# Tuning a nanobody against a Micrococcales nucleotidyltransferase

The target was a nucleotidyltransferase family protein from Micrococcales, possibly a single domain of it. Its binding site combined a helical face running from L65 to E77, strands carrying the acidic D52 and D84, and a largely hydrophobic stretch of helix and loop from L90 to V104.

Target sequence: MGTVTRQSESLRAAIACHRDALDAILARYAATNPRIFGSVARGDATPDSDIDLMVDLLPRRGNELLRVSGIAEELSEVLGTRVDVVTASLLRGEVSSTALADLVRV

Starting nanobody: QVQLQESGGGLVQPGGSLRLSCAASGSIGRFYIMGWYRQAPGKQREPVAISLSERLKFYAEPVKGRFTISRDNAQNKVYLQMNSLKPEDTAVYYCWLLEVKTEEISWGQGTQVTVSS

All structures and binding effects described here are model predictions, not experimental results. Residues are numbered sequentially along each chain, without an antibody numbering scheme.

In the starting model, the nanobody's CDR1 lay against the helical face, CDR2 reached the acidic strands and nearby leucines, and CDR3 spanned the helix and the region around target L103. Framework residues covered target L100 and V104. Each mutant was built on the best design so far, called the reference, and compared with it.

## The acidic strands and the helical face

Taken together, R55N/K101Y appeared to strongly disfavor binding in the model. Binder R55 had formed salt bridges with target D52 and D84, while binder K101 had rested against target E73. The mutant could not be placed reliably on the target. Removing positive charges that faced acidic residues was a plausible cause, though the two mutations could not be separated here.

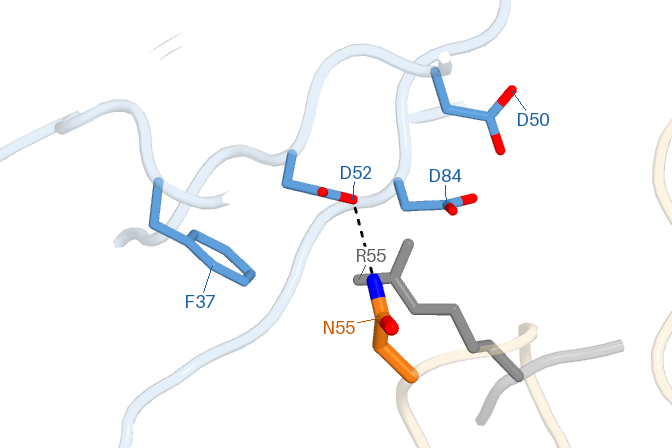
R55N near target F37, D50, D52 and D84, with the old side chain in gray, the new one in orange and target residues in blue. The close-ups each come from a single predicted structure, whose polar contacts are dashed; a bond that most other predictions lack is treated as absent in the text.

For the F31Y mutant, binding was expected to be stronger than the reference's. In CDR1, phenylalanine had lain against target E73 and S76. Tyrosine kept those contacts, reached target A72 and R82, and hydrogen-bonded to the backbone of target V83. The added hydroxyl probably anchored the ring between helix and strand. F31Y became the reference.

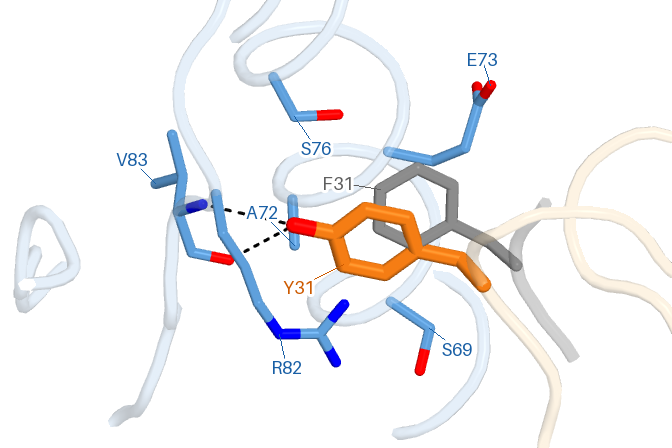
F31Y with target A72, E73, S76, R82 and V83.

## The hydrophobic patch and CDR1

The F58N/I105V mutant's affinity was estimated to be far lower than the reference's. In CDR2, F58 had nestled among target L65, L90, G93 and V95. Asparagine hydrogen-bonded to the backbone of target G93 and touched V95 and L100, but left L65 and L90. In CDR3, I105 had contacted target V104, whereas valine only grazed target L103. The new hydrogen bond apparently could not repay the combined loss of nonpolar contact.

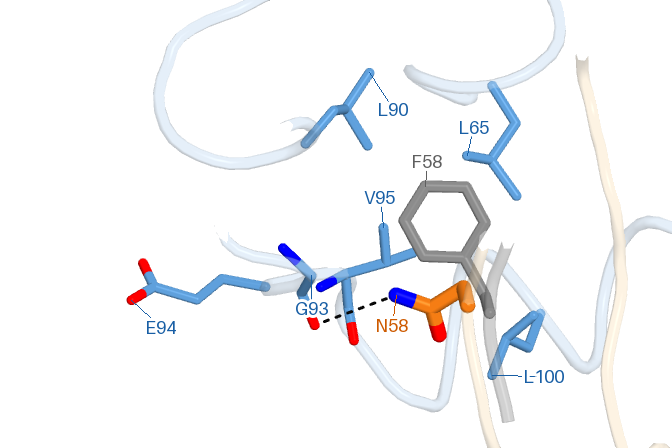
F58N with target L65, L90, G93, V95 and L100.

As a pair, Y31F/I33V was predicted to disfavor binding heavily. Restoring phenylalanine removed the hydrogen bond to target V83 and the contacts with target A72 and R82. Binder I33 had brushed target L66 and S69, and valine brushed only S69. Some CDR2 contacts with target L90 and L91 also disappeared. Undoing F31Y likely explained part of the drop, but valine's share was unresolved.

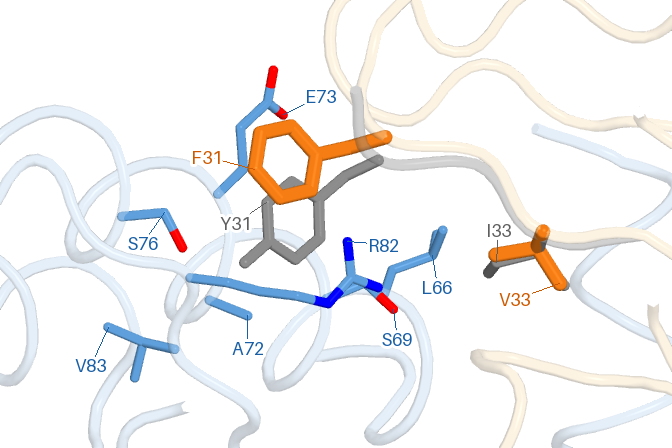
Y31F and I33V with target L66, S69, E73, S76 and V83.

With R30K, we'd expect weaker binding than the reference's. In the reference, this CDR1 arginine only skimmed target S76 and R82, and lysine found no lasting contact. Elsewhere, binder Y31 lost its hydrogen bond to target V83, binder K101 its salt bridge to target E77, and binder L56 its contact with target L90. Since the charge was unchanged, arginine may have helped indirectly, by positioning other residues.

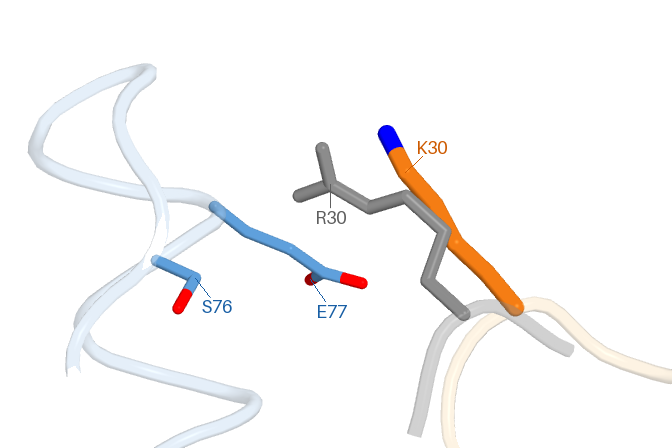
R30K with target S76 and E77.

## CDR2, from strand to loop

The S53D/F58L mutant's affinity was estimated to be far below the reference's. Binder S53 had sat at the edge of target D84, and binder F58 in the patch around target L65 and V95. No dependable bound arrangement emerged for the mutant. Aspartate might have repelled D84, and leucine might have underfilled the patch, but neither was tested alone.

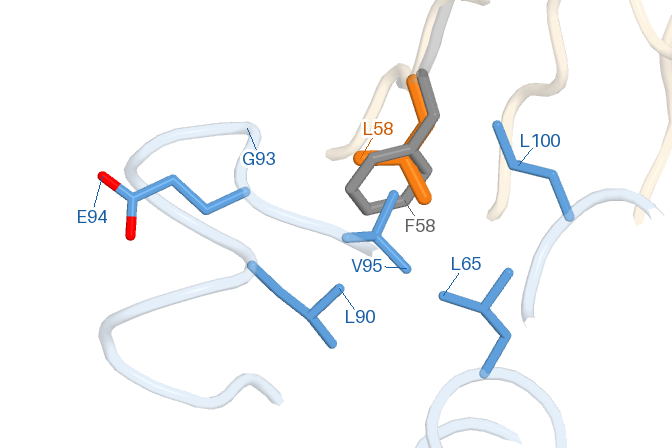
F58L with target L65, L90, G93 and V95.

Taken on its own, F58M appeared to disfavor binding in the prediction. Methionine retained target L65, L90 and V95 but lost G93, and binder V100 slipped off target E73. Being hydrophobic was evidently not enough: a flat, rigid ring probably fitted this loop better than a flexible chain.

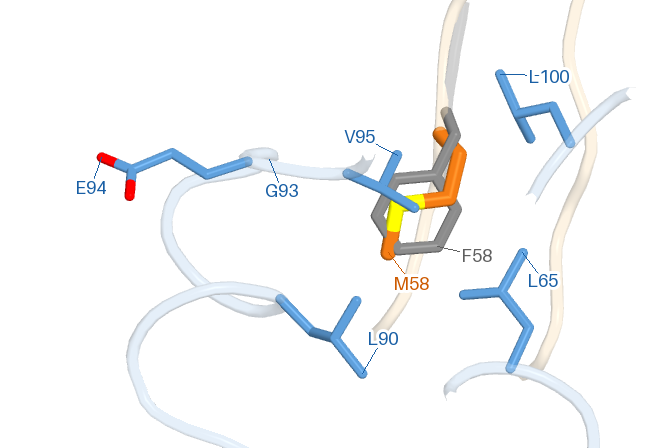
F58M with target L65, L90, G93 and V95.

For L56P, binding was expected to be much weaker than the reference's. The binder's leucine had packed against target V86, L90 and L91, and the proline mutant could not be positioned with any certainty. Proline has less reach, lacks a backbone NH and restricts the backbone, so it may have both removed packing and distorted CDR2.

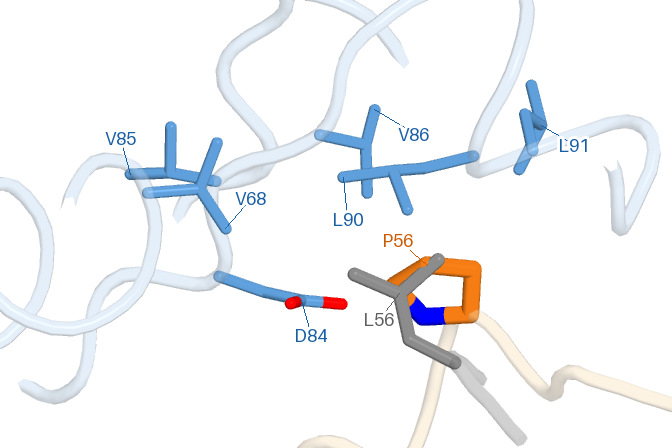
L56P with target V86, L90 and L91.

The R55N mutant's estimated affinity was far lower than the reference's. Arginine had paired with target D52 and D84 while lying against target F37 and L91. The short, neutral asparagine scarcely reached D84, and neighboring binder L56 lost target L90 and L91. This time the mutation stood alone, suggesting that the site needed arginine's charge, its reach or both.

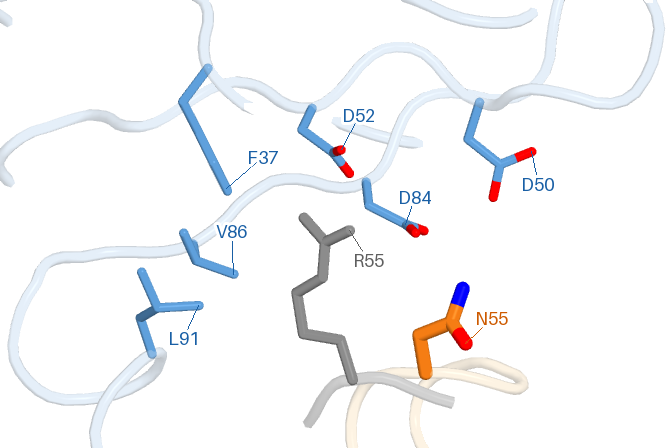
R55N with target F37, D52, D84 and L91.

## Where the helix meets the strand

By itself, Y31Q appeared to be about binding-neutral in the model. Glutamine gave up the ring's contact with target R82 but stayed against A72 and E73. It kept the hydrogen bond to the target's V83 backbone and added hydrogen bonds with target S76 and E73. Some contacts elsewhere faded, including the hydrogen bond from binder Y37 to target L100. A well-placed polar group seemed able to stand in for the aromatic side chain, but the reference kept Y31.

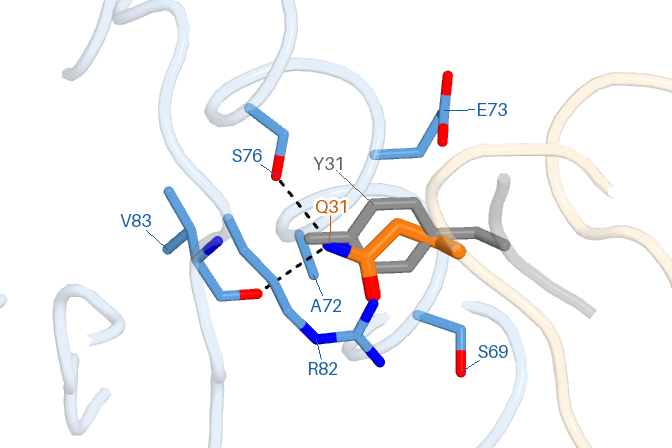
Y31Q with target A72, E73, S76, R82 and V83.

For Y31F/S53A, we'd expect far weaker binding than the reference's. Phenylalanine again touched just target E73 and S76, without the V83 hydrogen bond. Alanine at binder position 53 grazed target D84 much as serine had, yet binder R55 lost its salt bridge to that aspartate. Either polar loss could have contributed, and the effect of S53A alone remained unknown.

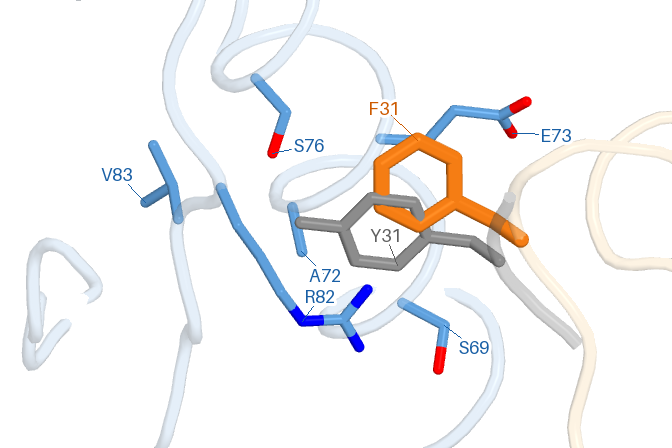
Y31F with target E73, S76, R82 and V83.

## CDR2 and CDR3 across the site

The R55K/F58N mutant's affinity was estimated to be much lower than the reference's. Lysine preserved the salt bridges to target D52 and D84 but not arginine's packing against target F37 and L91. Asparagine held on only to target V95, and binder L56 lost target L90 and L91. Keeping the charge did not rescue this pair, which pointed to the lost packing without showing which mutation cost more.

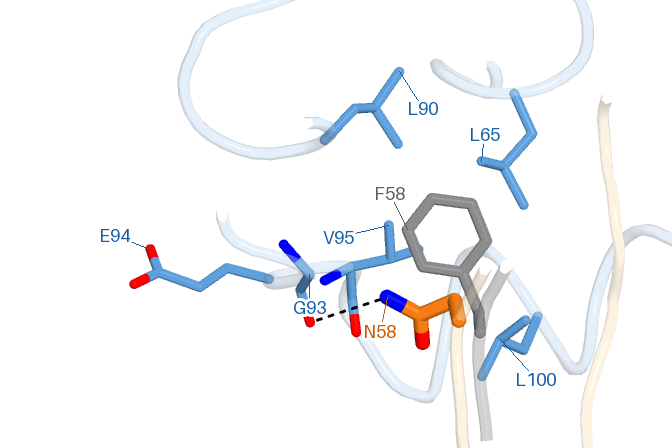
F58N with target L65, L90, G93 and V95.

On its own, V100I was predicted to be roughly neutral for binding. Both side chains at this CDR3 position lay against target S69 and E73, so the extra carbon found no new partner, while binder L98 lost touch with target L66. The reference kept valine.

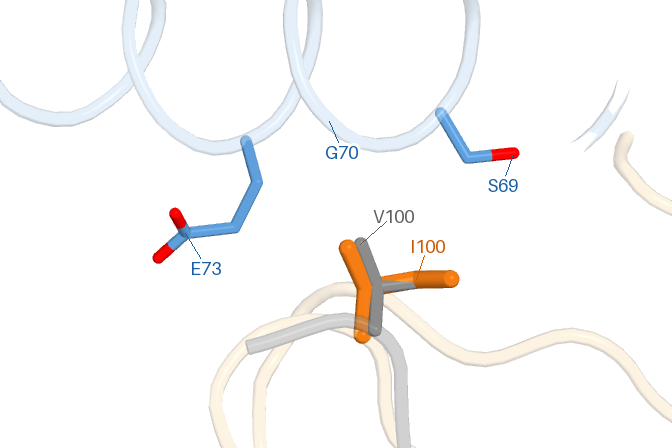
V100I with target S69, G70 and E73.

For the L52V mutant, binding was expected to be stronger than the reference's. Leucine and valine at this CDR2 position both contacted target L65. Binder R55 gained target V86, while binder W96 lost target V104. The smaller side chain may have let CDR2 settle more comfortably, although the contacts did not clearly explain the gain. L52V joined F31Y in the reference.

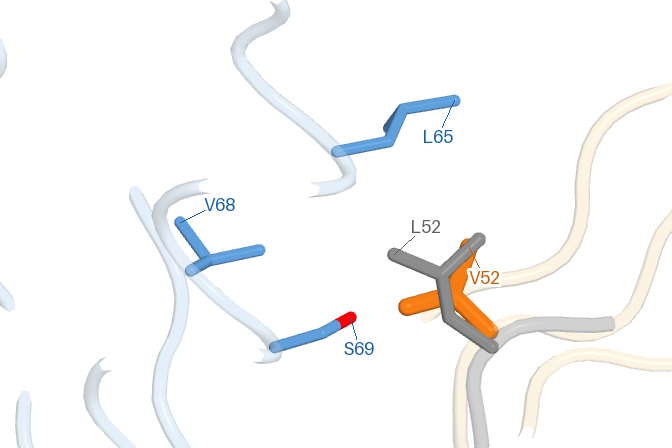
L52V with target L65, V68 and S69.

## The helical face and its hydrophobic neighbors

The Y31W mutant's affinity was estimated to be far lower than that of the updated reference. Tryptophan covered target A72, E73, S76 and R82 just as tyrosine had, but made no hydrogen bond to target V83. Binder R30 also lost its backbone hydrogen bond to target R82. Tyrosine and glutamine had made the V83 bond, while phenylalanine and tryptophan had not, suggesting that it mattered more than aromatic area.

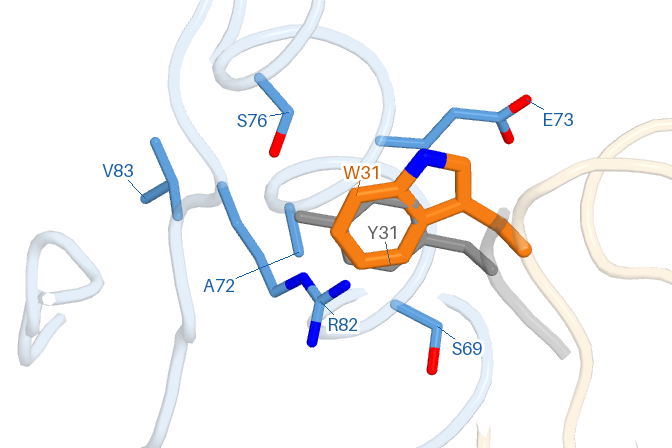
Y31W with target A72, E73, S76, R82 and V83.

Taken together, I33L/K57L appeared to favor binding in the model. In CDR1, isoleucine had only skimmed target L65, L66 and S69, whereas leucine packed against target L103. Neither lysine nor leucine at binder position 57 made a persistent target contact. Binder P47 gained target A101, and binder I105 lost target V104. The new leucine contact offered a plausible explanation, but an indirect effect of K57L could not be excluded. Both mutations entered the reference.

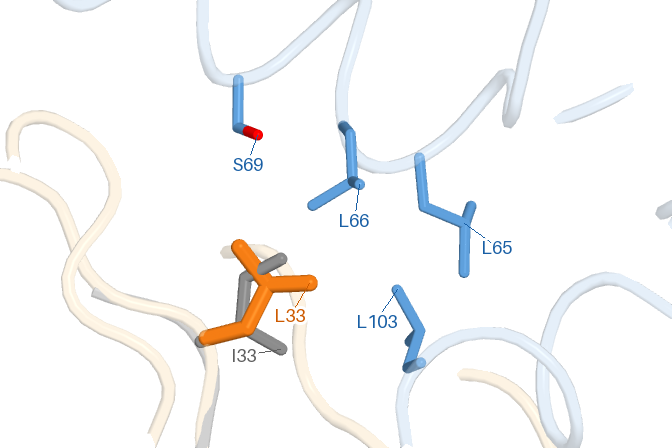
I33L with target L65, L66, S69 and L103.

For F58A/V100M, we'd expect weaker binding than the reference's. Alanine retained target V95 and L100 but lost the ring's contacts with target L65, L90 and G93. Methionine kept target S69 and lost E73. The hydrogen bond from binder Y37 to the target's L100 backbone also went. Reduced packing at either mutated position could have accounted for the decline, and the reference stayed unchanged.

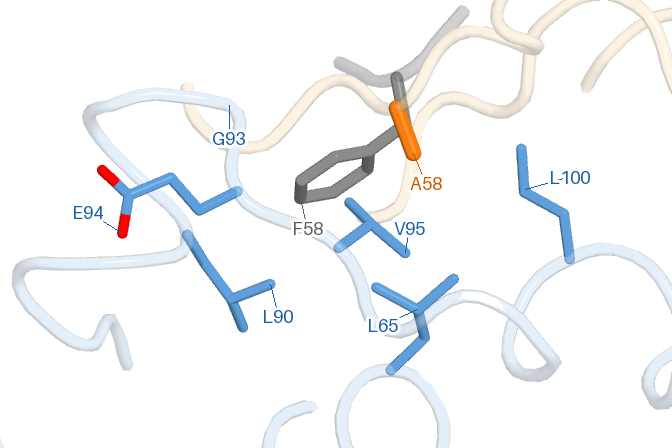
F58A with target L65, L90, G93, V95 and L100.

## The whole interface

The best design was F31Y/I33L/L52V/K57L. It was predicted to bind far better than the starting nanobody, and its interface was modelled with confidence.

Final nanobody: QVQLQESGGGLVQPGGSLRLSCAASGSIGRYYLMGWYRQAPGKQREPVAISVSERLLFYAEPVKGRFTISRDNAQNKVYLQMNSLKPEDTAVYYCWLLEVKTEEISWGQGTQVTVSS

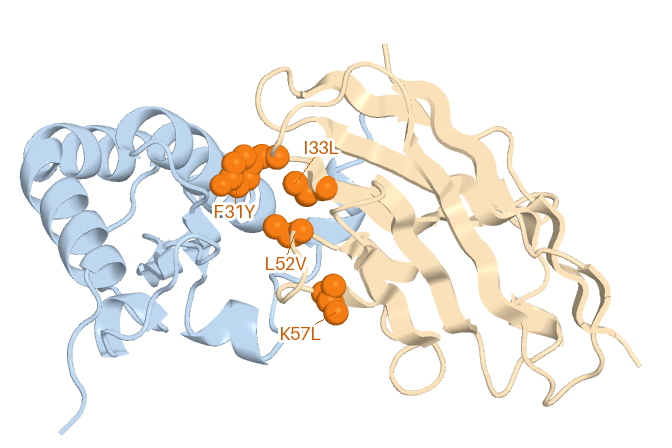
The final complex, with the target in pale blue, the binder in pale orange and the side chains that differ from the start as orange spheres.

The predictions favored a binder whose CDR2 combined charge with hydrophobic packing. That meant arginine at 55 to pair with target D52 and D84 while lying against F37 and L91, leucine at 56 for target V86, L90 and L91, and phenylalanine at 58 for the patch around target L65 and V95. Valine was preferred to leucine at binder position 52.

In CDR1, they favored a side chain at 31 that could hydrogen-bond to the target's V83 backbone, with tyrosine and glutamine about equal, and arginine over lysine at 30. Leucines at binder positions 33 and 57 were favored as a pair, and CDR3 position 100 accepted valine or isoleucine.

The changes to avoid in the binder, according to the predictions, were asparagine at 55, proline at 56, and rings at 31 that missed the backbone hydrogen bond. Every mutant that replaced F58 also fared worse, although only methionine was tested alone.